The starting design is an antibody Fv that sits against a cytidyltransferase-like domain-containing protein, reaching it mainly through CDR-H3, CDR-L1 and CDR-L3. The structures here are computer models, so every effect on binding is a prediction rather than a measurement.

Target sequence: MMNPLERLNALPEEITRTFHSDFLFLIGPDNIQHFPVRHWTHEQKLQELTKRFDHSLMVTTWQEHEVIYSPELPVFALIPKNINKK

Starting design: VH: EVQLVESGGALVQPGRSLRLSCAASGFTFDDYDMHWVRQAPGKGLEWVSGISPDGIYIGYADSVKGRFTISRDNAKNSLYLQVNSLRAEDTALYYCVKEDLLYDDDGNGTYVLAYWGQGTLVTVSS VL: DIVMTQFPLSLPVTPGEPASISCRSSQSVSAFGIFTYLDWYLQKPGQSPQLLIYLGSNRASGVPDRFSGSGSGTDFTLKISRVEAEDVGVYYCMQNFNGYTFGQGTRLEIK

Predicted starting complex, target first:
Amino acid sequence: MMNPLERLNALPEEITRTFHSDFLFLIGPDNIQHFPVRHWTHEQKLQELTKRFDHSLMVTTWQEHEVIYSPELPVFALIPKNINKK
Amino acid sequence: EVQLVESGGALVQPGRSLRLSCAASGFTFDDYDMHWVRQAPGKGLEWVSGISPDGIYIGYADSVKGRFTISRDNAKNSLYLQVNSLRAEDTALYYCVKEDLLYDDDGNGTYVLAYWGQGTLVTVSS
Amino acid sequence: DIVMTQFPLSLPVTPGEPASISCRSSQSVSAFGIFTYLDWYLQKPGQSPQLLIYLGSNRASGVPDRFSGSGSGTDFTLKISRVEAEDVGVYYCMQNFNGYTFGQGTRLEIK
Repeated sequence: MMNPLERLNALPEEITRTFHSDFLFLIGPDNIQHFPVRHWTHEQKLQELTKRFDHSLMVTTWQEHEVIYSPELPVFALIPKNINKK
Repeated sequence: EVQLVESGGALVQPGRSLRLSCAASGFTFDDYDMHWVRQAPGKGLEWVSGISPDGIYIGYADSVKGRFTISRDNAKNSLYLQVNSLRAEDTALYYCVKEDLLYDDDGNGTYVLAYWGQGTLVTVSS
Repeated sequence: DIVMTQFPLSLPVTPGEPASISCRSSQSVSAFGIFTYLDWYLQKPGQSPQLLIYLGSNRASGVPDRFSGSGSGTDFTLKISRVEAEDVGVYYCMQNFNGYTFGQGTRLEIK
């Protein structure tokens, strides 16, 4: 099983160029879901992910975006850069 | 039922100021982003400004930055738009808009401009 | 800024016939090629705008299934399979990927 960074690097470059910082993306082996987090604090996002994964969380970075995962799970979260400027 | 009632529109000369108001009812006002969207007579829609529930996150369209100020008073369930240095191109019907959060069948959520008032007319004419 | 361009600007239709409205963005408004931050609104004569479609293809509550949205990236389409008299009005696409930008509107009329 590829780690989260390998899975993200395997995606076509044109679909990974921009993300919407009002959303958190849950990336599974066969699907991607998006979860609205506008105005959430980082702590609120971590609390929700802890509840959803029900596992210990690890944090890393991919292209300046935060990636939160558990080595025991095939699903991980991508949190786009939290600067929401127009 | 959600109700949004705008007021404060008037006929004014260029360079003058107005304060637009929106009285909200039928929902928990301080839970939602609120917006102003305008429509010039016979023209399309233009997003003007938006404000977060706690008033900390604010956005403006480039056409109004530095001249318009959005604010809210959650104790009075009211949204405001201070419109300064008015120009002819600001002539429009100004809508108060409540944002909502909708989910698709797969559980993906998004933000939509769900409820619109009837608008208040600002006319800027020499 | 992301510019939204609609065509046609005027669309006369015969009742019972299909209609198709196009919207194009100046840059991609999709994440992962599958989450499309594009909504459609209808403004009926004398009324405020109402939401029709969100996230590119999802019908808002109470919207008839003759309305469908499609597209991704920069090219989007609203289709009405059989136009009815109550569908008259101006249709707007709106991107909410970065800020909020409406298209110019498409006026649908019965001929």

Numbering runs sequentially along each chain. Light-chain F32 and F35 cover a hydrophobic patch around the target's F25 and I32, with light-chain Y37 alongside, hydrogen bonded to target H34. CDR-H3 runs along the target from Q33 to R38, while heavy-chain D33 and E99 form salt bridges with R38. CDR-L3 meets the target loop around H20.

The first variant combines heavy-chain G107S with light-chain Y37A and G99S, and is predicted to bind more weakly. Both glycines only graze the target, as do the serines replacing them. Y37, however, lies against target H20, F23 and H34, and alanine keeps neither those contacts nor the hydrogen bond. The pose shifts and CDR-L1 loses some hydrophobic contacts, making the missing ring the likeliest cause.

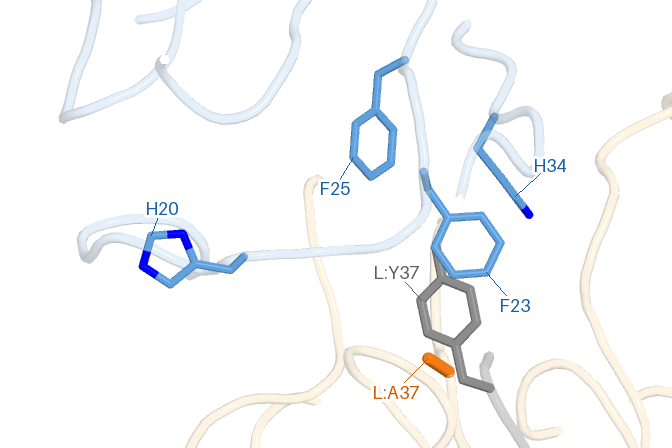
Light-chain Y37A beside target H20, F23, F25 and H34, with the old side chain in gray, the new one in orange and target residues in blue. These views use one predicted model apiece and draw its polar contacts as dashes; the description keeps to bonds found in a majority of the models.

Heavy-chain S52H with light-chain F35Y and L55T is expected to reduce affinity sharply. The model cannot place this variant reliably, leaving only the old contacts as clues. S52 rests against target H39, L55 brushes H34, and F35 covers F25, I32, Q33 and H34. A hydroxyl may be unwelcome in that largely hydrophobic spot, though histidine could also crowd H39.

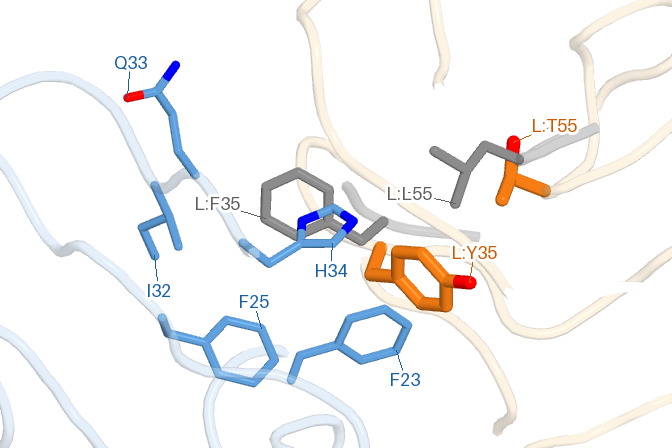
Light-chain F35Y and L55T near target F25, I32, Q33 and H34.

Light-chain A31L and F32Q together are predicted to impair binding severely. F32 normally nestles among target L11, F19, F25, I27 and I32, whereas polar glutamine finds no lasting contact. Residue 31 leaves target F25 for E14 and I15, and F35 slips off I32. The loop seems to have lost its hydrophobic anchor.

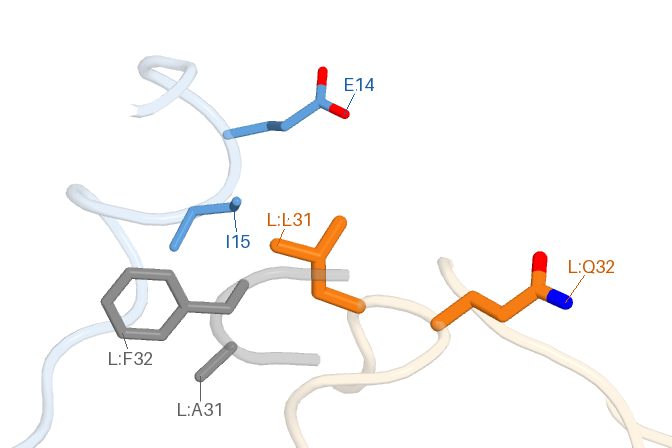
Light-chain F32Q and A31L near target E14 and I15, with the old binder laid onto the new pose.

A variant carrying heavy-chain Y103F and Y111S plus light-chain F97V is predicted to bind far more weakly, and its position becomes uncertain. Y103 lies against target P36, and F97 against T18, F19 and H20. Y111 spans F23, P36 and R38 and hydrogen bonds to the backbone of V37 and R38. Serine is too short to do all that, which makes Y111S the main suspect.

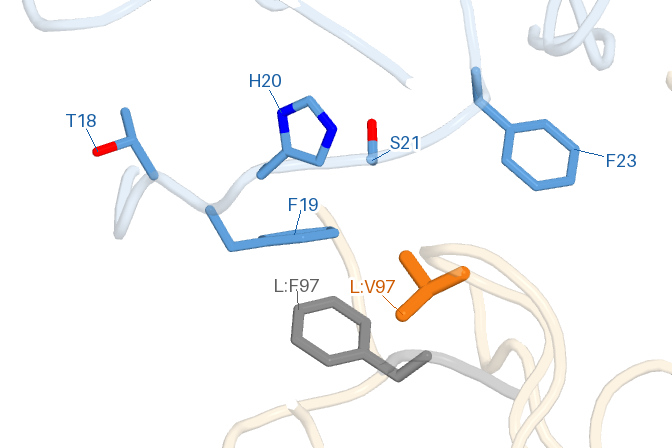
Light-chain F97V beside target T18, F19, H20 and F23.

Light-chain A31V, N96S and N98D are expected to enhance affinity. Valine keeps alanine's contact with target F25 and adds F19. S96 preserves a backbone hydrogen bond to H20, although F97 loses its own. Where N98 only skims target K85, aspartate settles against N84 and hydrogen bonds to the K85 backbone. Either new attachment could explain the gain, and all three changes carry forward.

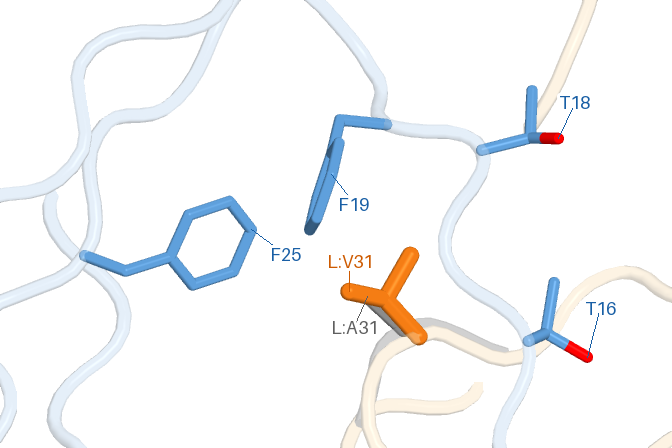
Light-chain A31V near target T16, T18, F19 and F25.

On that background, heavy-chain Y57H and D100P are predicted to impair binding greatly, and no dependable pose emerges. Y57 leans on target H39, while D100 has no stable contact with the target. Proline restricts the backbone and might alter CDR-H3, but the contacts do not explain so large a drop.

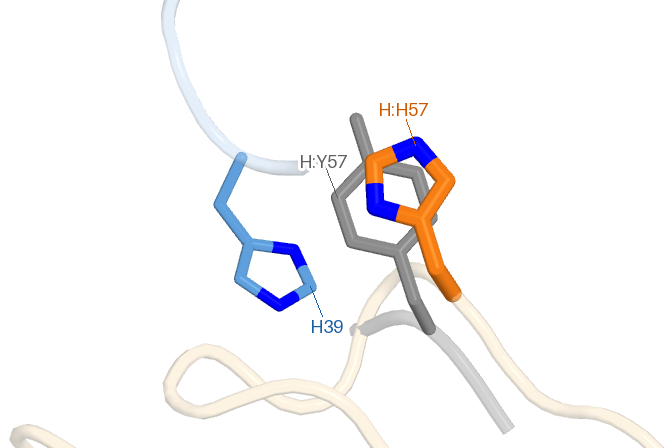
Heavy-chain Y57H beside target H39.

Heavy-chain Y57H returns with heavy-chain L101I and light-chain T36S, and this variant is predicted to bind more tightly. H57 gives up the contact with target H39, which heavy-chain P53 picks up. Isoleucine rests on target P36 just as leucine does, and light-chain residue 36 has no steady contact in either form. The source of the gain is unclear, but Y57 is evidently dispensable here. This becomes the best design so far.

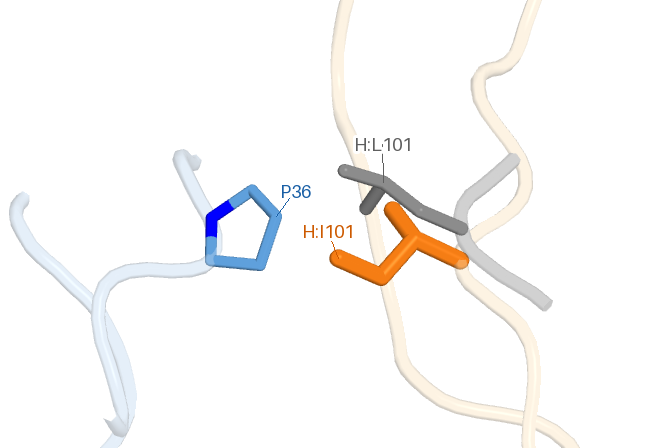
Heavy-chain L101I next to target P36.

Combining heavy-chain N108L and Y111W with light-chain Y37N is expected to reduce affinity heavily, leaving the binding position unresolved. N108 hydrogen bonds to the backbone of target H34, which a leucine side chain cannot do. Tryptophan brings more bulk and no hydroxyl to Y111's place by P36 and R38, and asparagine lacks Y37's ring against H20, F23 and H34. Any of these could be costly.

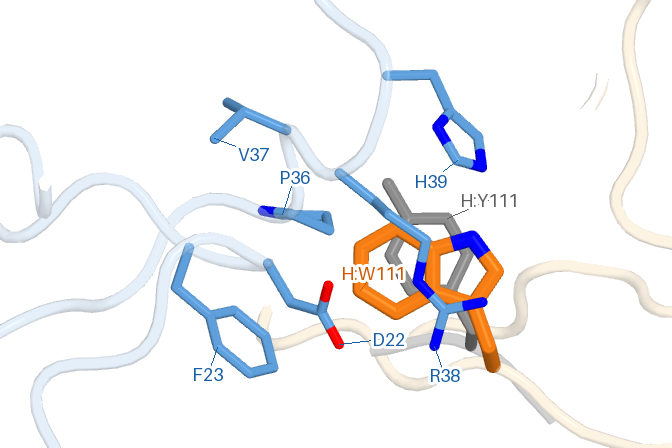
Heavy-chain Y111W among target F23, P36, V37 and R38.

With light-chain F32W and F35M, the design is predicted to bind much more weakly. Tryptophan touches target L11, I15 and I32 but misses F19, F25 and I27, and methionine keeps only H34 from F35's contacts. Light-chain V31 also comes away from F19 and F25. Both replacements are hydrophobic, so the patch appears to care about shape as well.

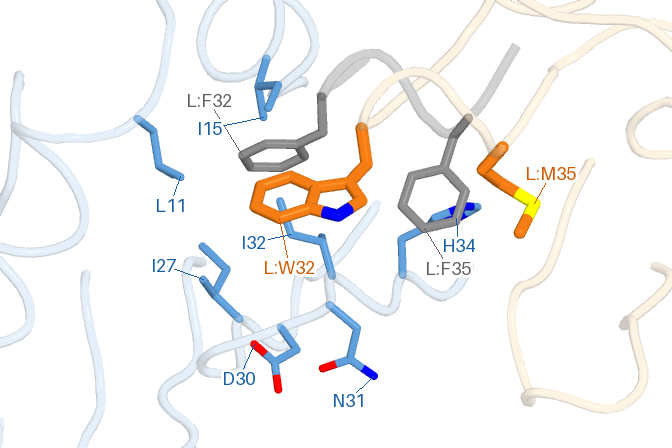
Light-chain F32W and F35M near target L11, I15, I27, I32 and H34.

Heavy-chain N108D, G109Y and T110F are predicted to impair binding badly, and the model finds no convincing arrangement. N108 and G109 both hydrogen bond to target H34, with G109 pairing backbone to backbone, while T110 sits against F23. Such a close approach probably leaves little room for added rings, and aspartate cannot donate a hydrogen bond as asparagine can.

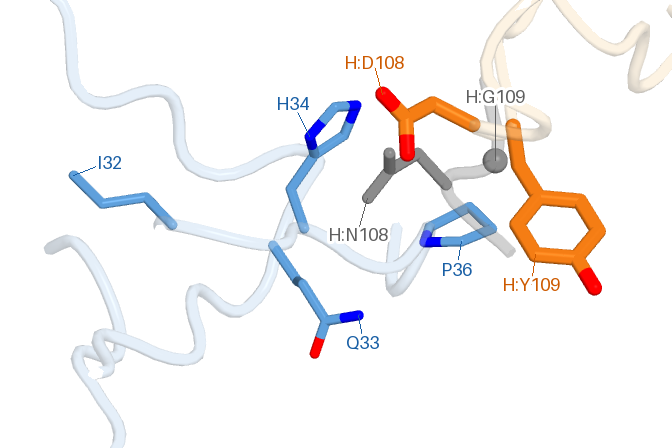
Heavy-chain G109Y and N108D beside target I32, Q33, H34 and P36.

Pairing heavy-chain G109V with light-chain V31T is expected to reduce affinity steeply, again without a trustworthy pose. Threonine is about the size of the valine touching target F19 and F25, though more polar. G109V adds a branched side chain where the backbone meets H34. Since the preceding variant also replaces this glycine, crowding there is a plausible shared cause.

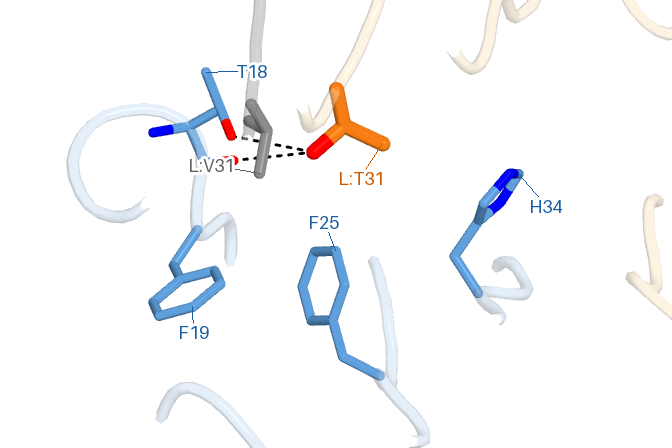
Light-chain V31T near target T18, F19, F25 and H34.

Heavy-chain D100P with light-chain V31H is predicted to improve binding. Histidine keeps the contacts with target F19 and F25 and adds a hydrogen bond to the H20 backbone, apparently suiting a spot where aromatic side chains adjoin an available backbone group. P100 makes no steady contact, though heavy-chain Y111 gains target D22 and Y103 leaves P36. Both changes are kept. The best design so far now holds Y57H and D100P, so that pair's earlier poor showing seems to depend on its surroundings.

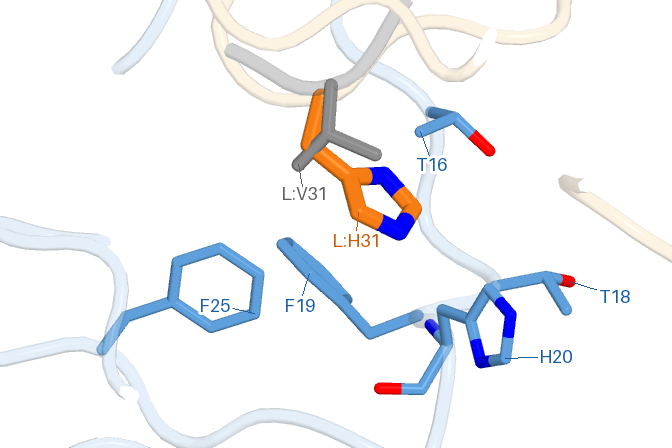
Light-chain V31H beside target T18, F19, H20 and F25.

Light-chain F32L, F35Y and F97H together are predicted to weaken binding greatly. Leucine reaches only target P12 and I15, abandoning most of F32's hydrophobic cluster. Y35 keeps H34 but loses F25 and I32, and H31 also leaves F25. H97 gains contact with T18 and a backbone hydrogen bond to H20, where F97 by now only grazes the target, but these apparently cannot make up for the uncovered patch.

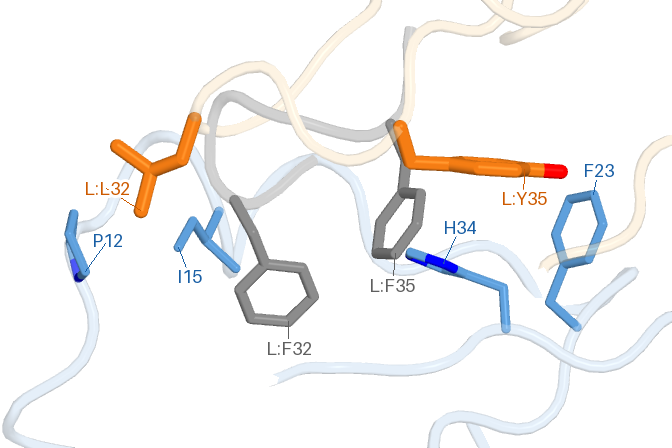
Light-chain F32L and F35Y near target P12, I15, F23 and H34, with the old binder laid onto the new pose.

Light-chain Y37W, F97I and G99A are expected to reduce affinity substantially. Tryptophan still meets target F23 and H34, but loses the H20 contact and the hydrogen bond to H34. Light-chain S96 loses its bond to H20 too. I97 gains T18, and residue 99 still makes no lasting contact. The pattern suggests that a larger ring is a poor substitute for Y37.

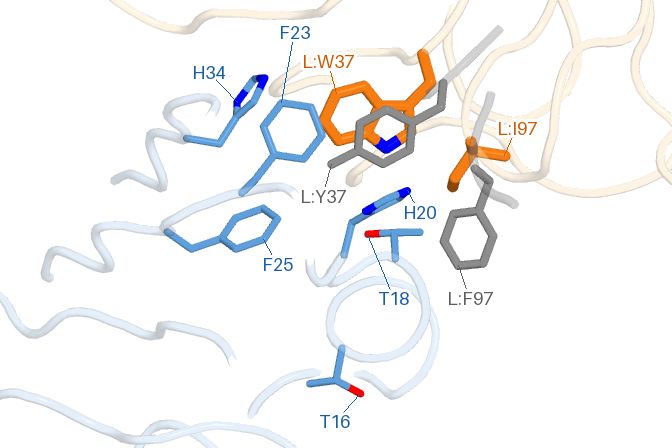
Light-chain Y37W and F97I near target T18, H20, F23 and H34.

A variant with heavy-chain S52R and E99R plus light-chain G33T is predicted to bind far more weakly and cannot be placed with confidence. S52 and G33 make only glancing contact with target H39 and I15, respectively. E99 forms a salt bridge with R38, so arginine there probably turns attraction into repulsion, with R52 adding more positive charge nearby.

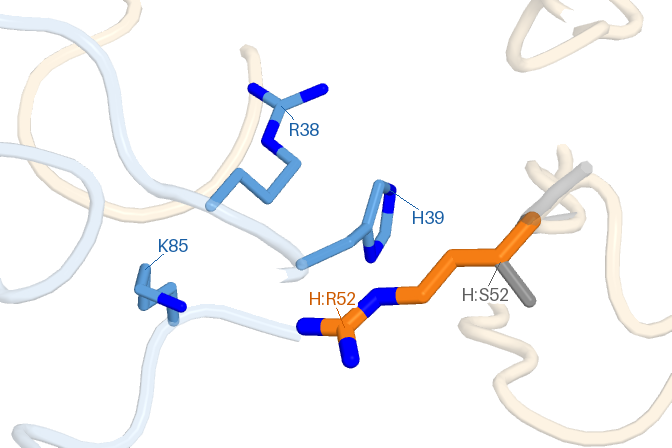
Heavy-chain S52R near target R38, H39 and K85, with the variant laid onto the earlier design's pose.

The best design overall carries heavy-chain Y57H, D100P and L101I with light-chain A31H, T36S, N96S and N98D. It is predicted to bind much more tightly than the start, and its interface is modeled with confidence.

Final design: VH: EVQLVESGGALVQPGRSLRLSCAASGFTFDDYDMHWVRQAPGKGLEWVSGISPDGIHIGYADSVKGRFTISRDNAKNSLYLQVNSLRAEDTALYYCVKEPILYDDDGNGTYVLAYWGQGTLVTVSS VL: DIVMTQFPLSLPVTPGEPASISCRSSQSVSHFGIFSYLDWYLQKPGQSPQLLIYLGSNRASGVPDRFSGSGSGTDFTLKISRVEAEDVGVYYCMQSFDGYTFGQGTRLEIK

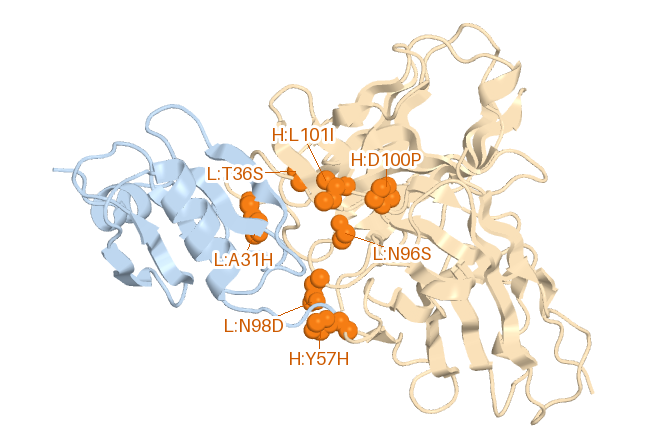
The whole final complex, with the target in pale blue, the binder in pale orange and side chains that differ from the start as orange spheres.

Because every variant combines changes, the lessons for single positions are inferences. On the light chain, the predictions favor phenylalanine at 32 and 35 to cover the hydrophobic patch around target F19, F25, I27 and I32. They favor histidine at 31 to touch that patch while bonding to the H20 backbone, and tyrosine at 37 to lie against F23 and hydrogen bond to H34.

On the heavy chain, they favor asparagine at 108 and glycine at 109 for a close approach to target H34, an aliphatic side chain at 101 against P36, and tyrosine at 111 to span F23, P36 and R38. Acidic residues at 33 and 99 complement R38, helped by a hydrogen bond from light-chain Y100.

The changes to avoid, by these predictions, are resizing the aromatic anchors or making them more polar, adding bulk at heavy-chain 109, and putting positive charge opposite R38. The predicted gains come from adjusting neighboring positions while that core stays intact.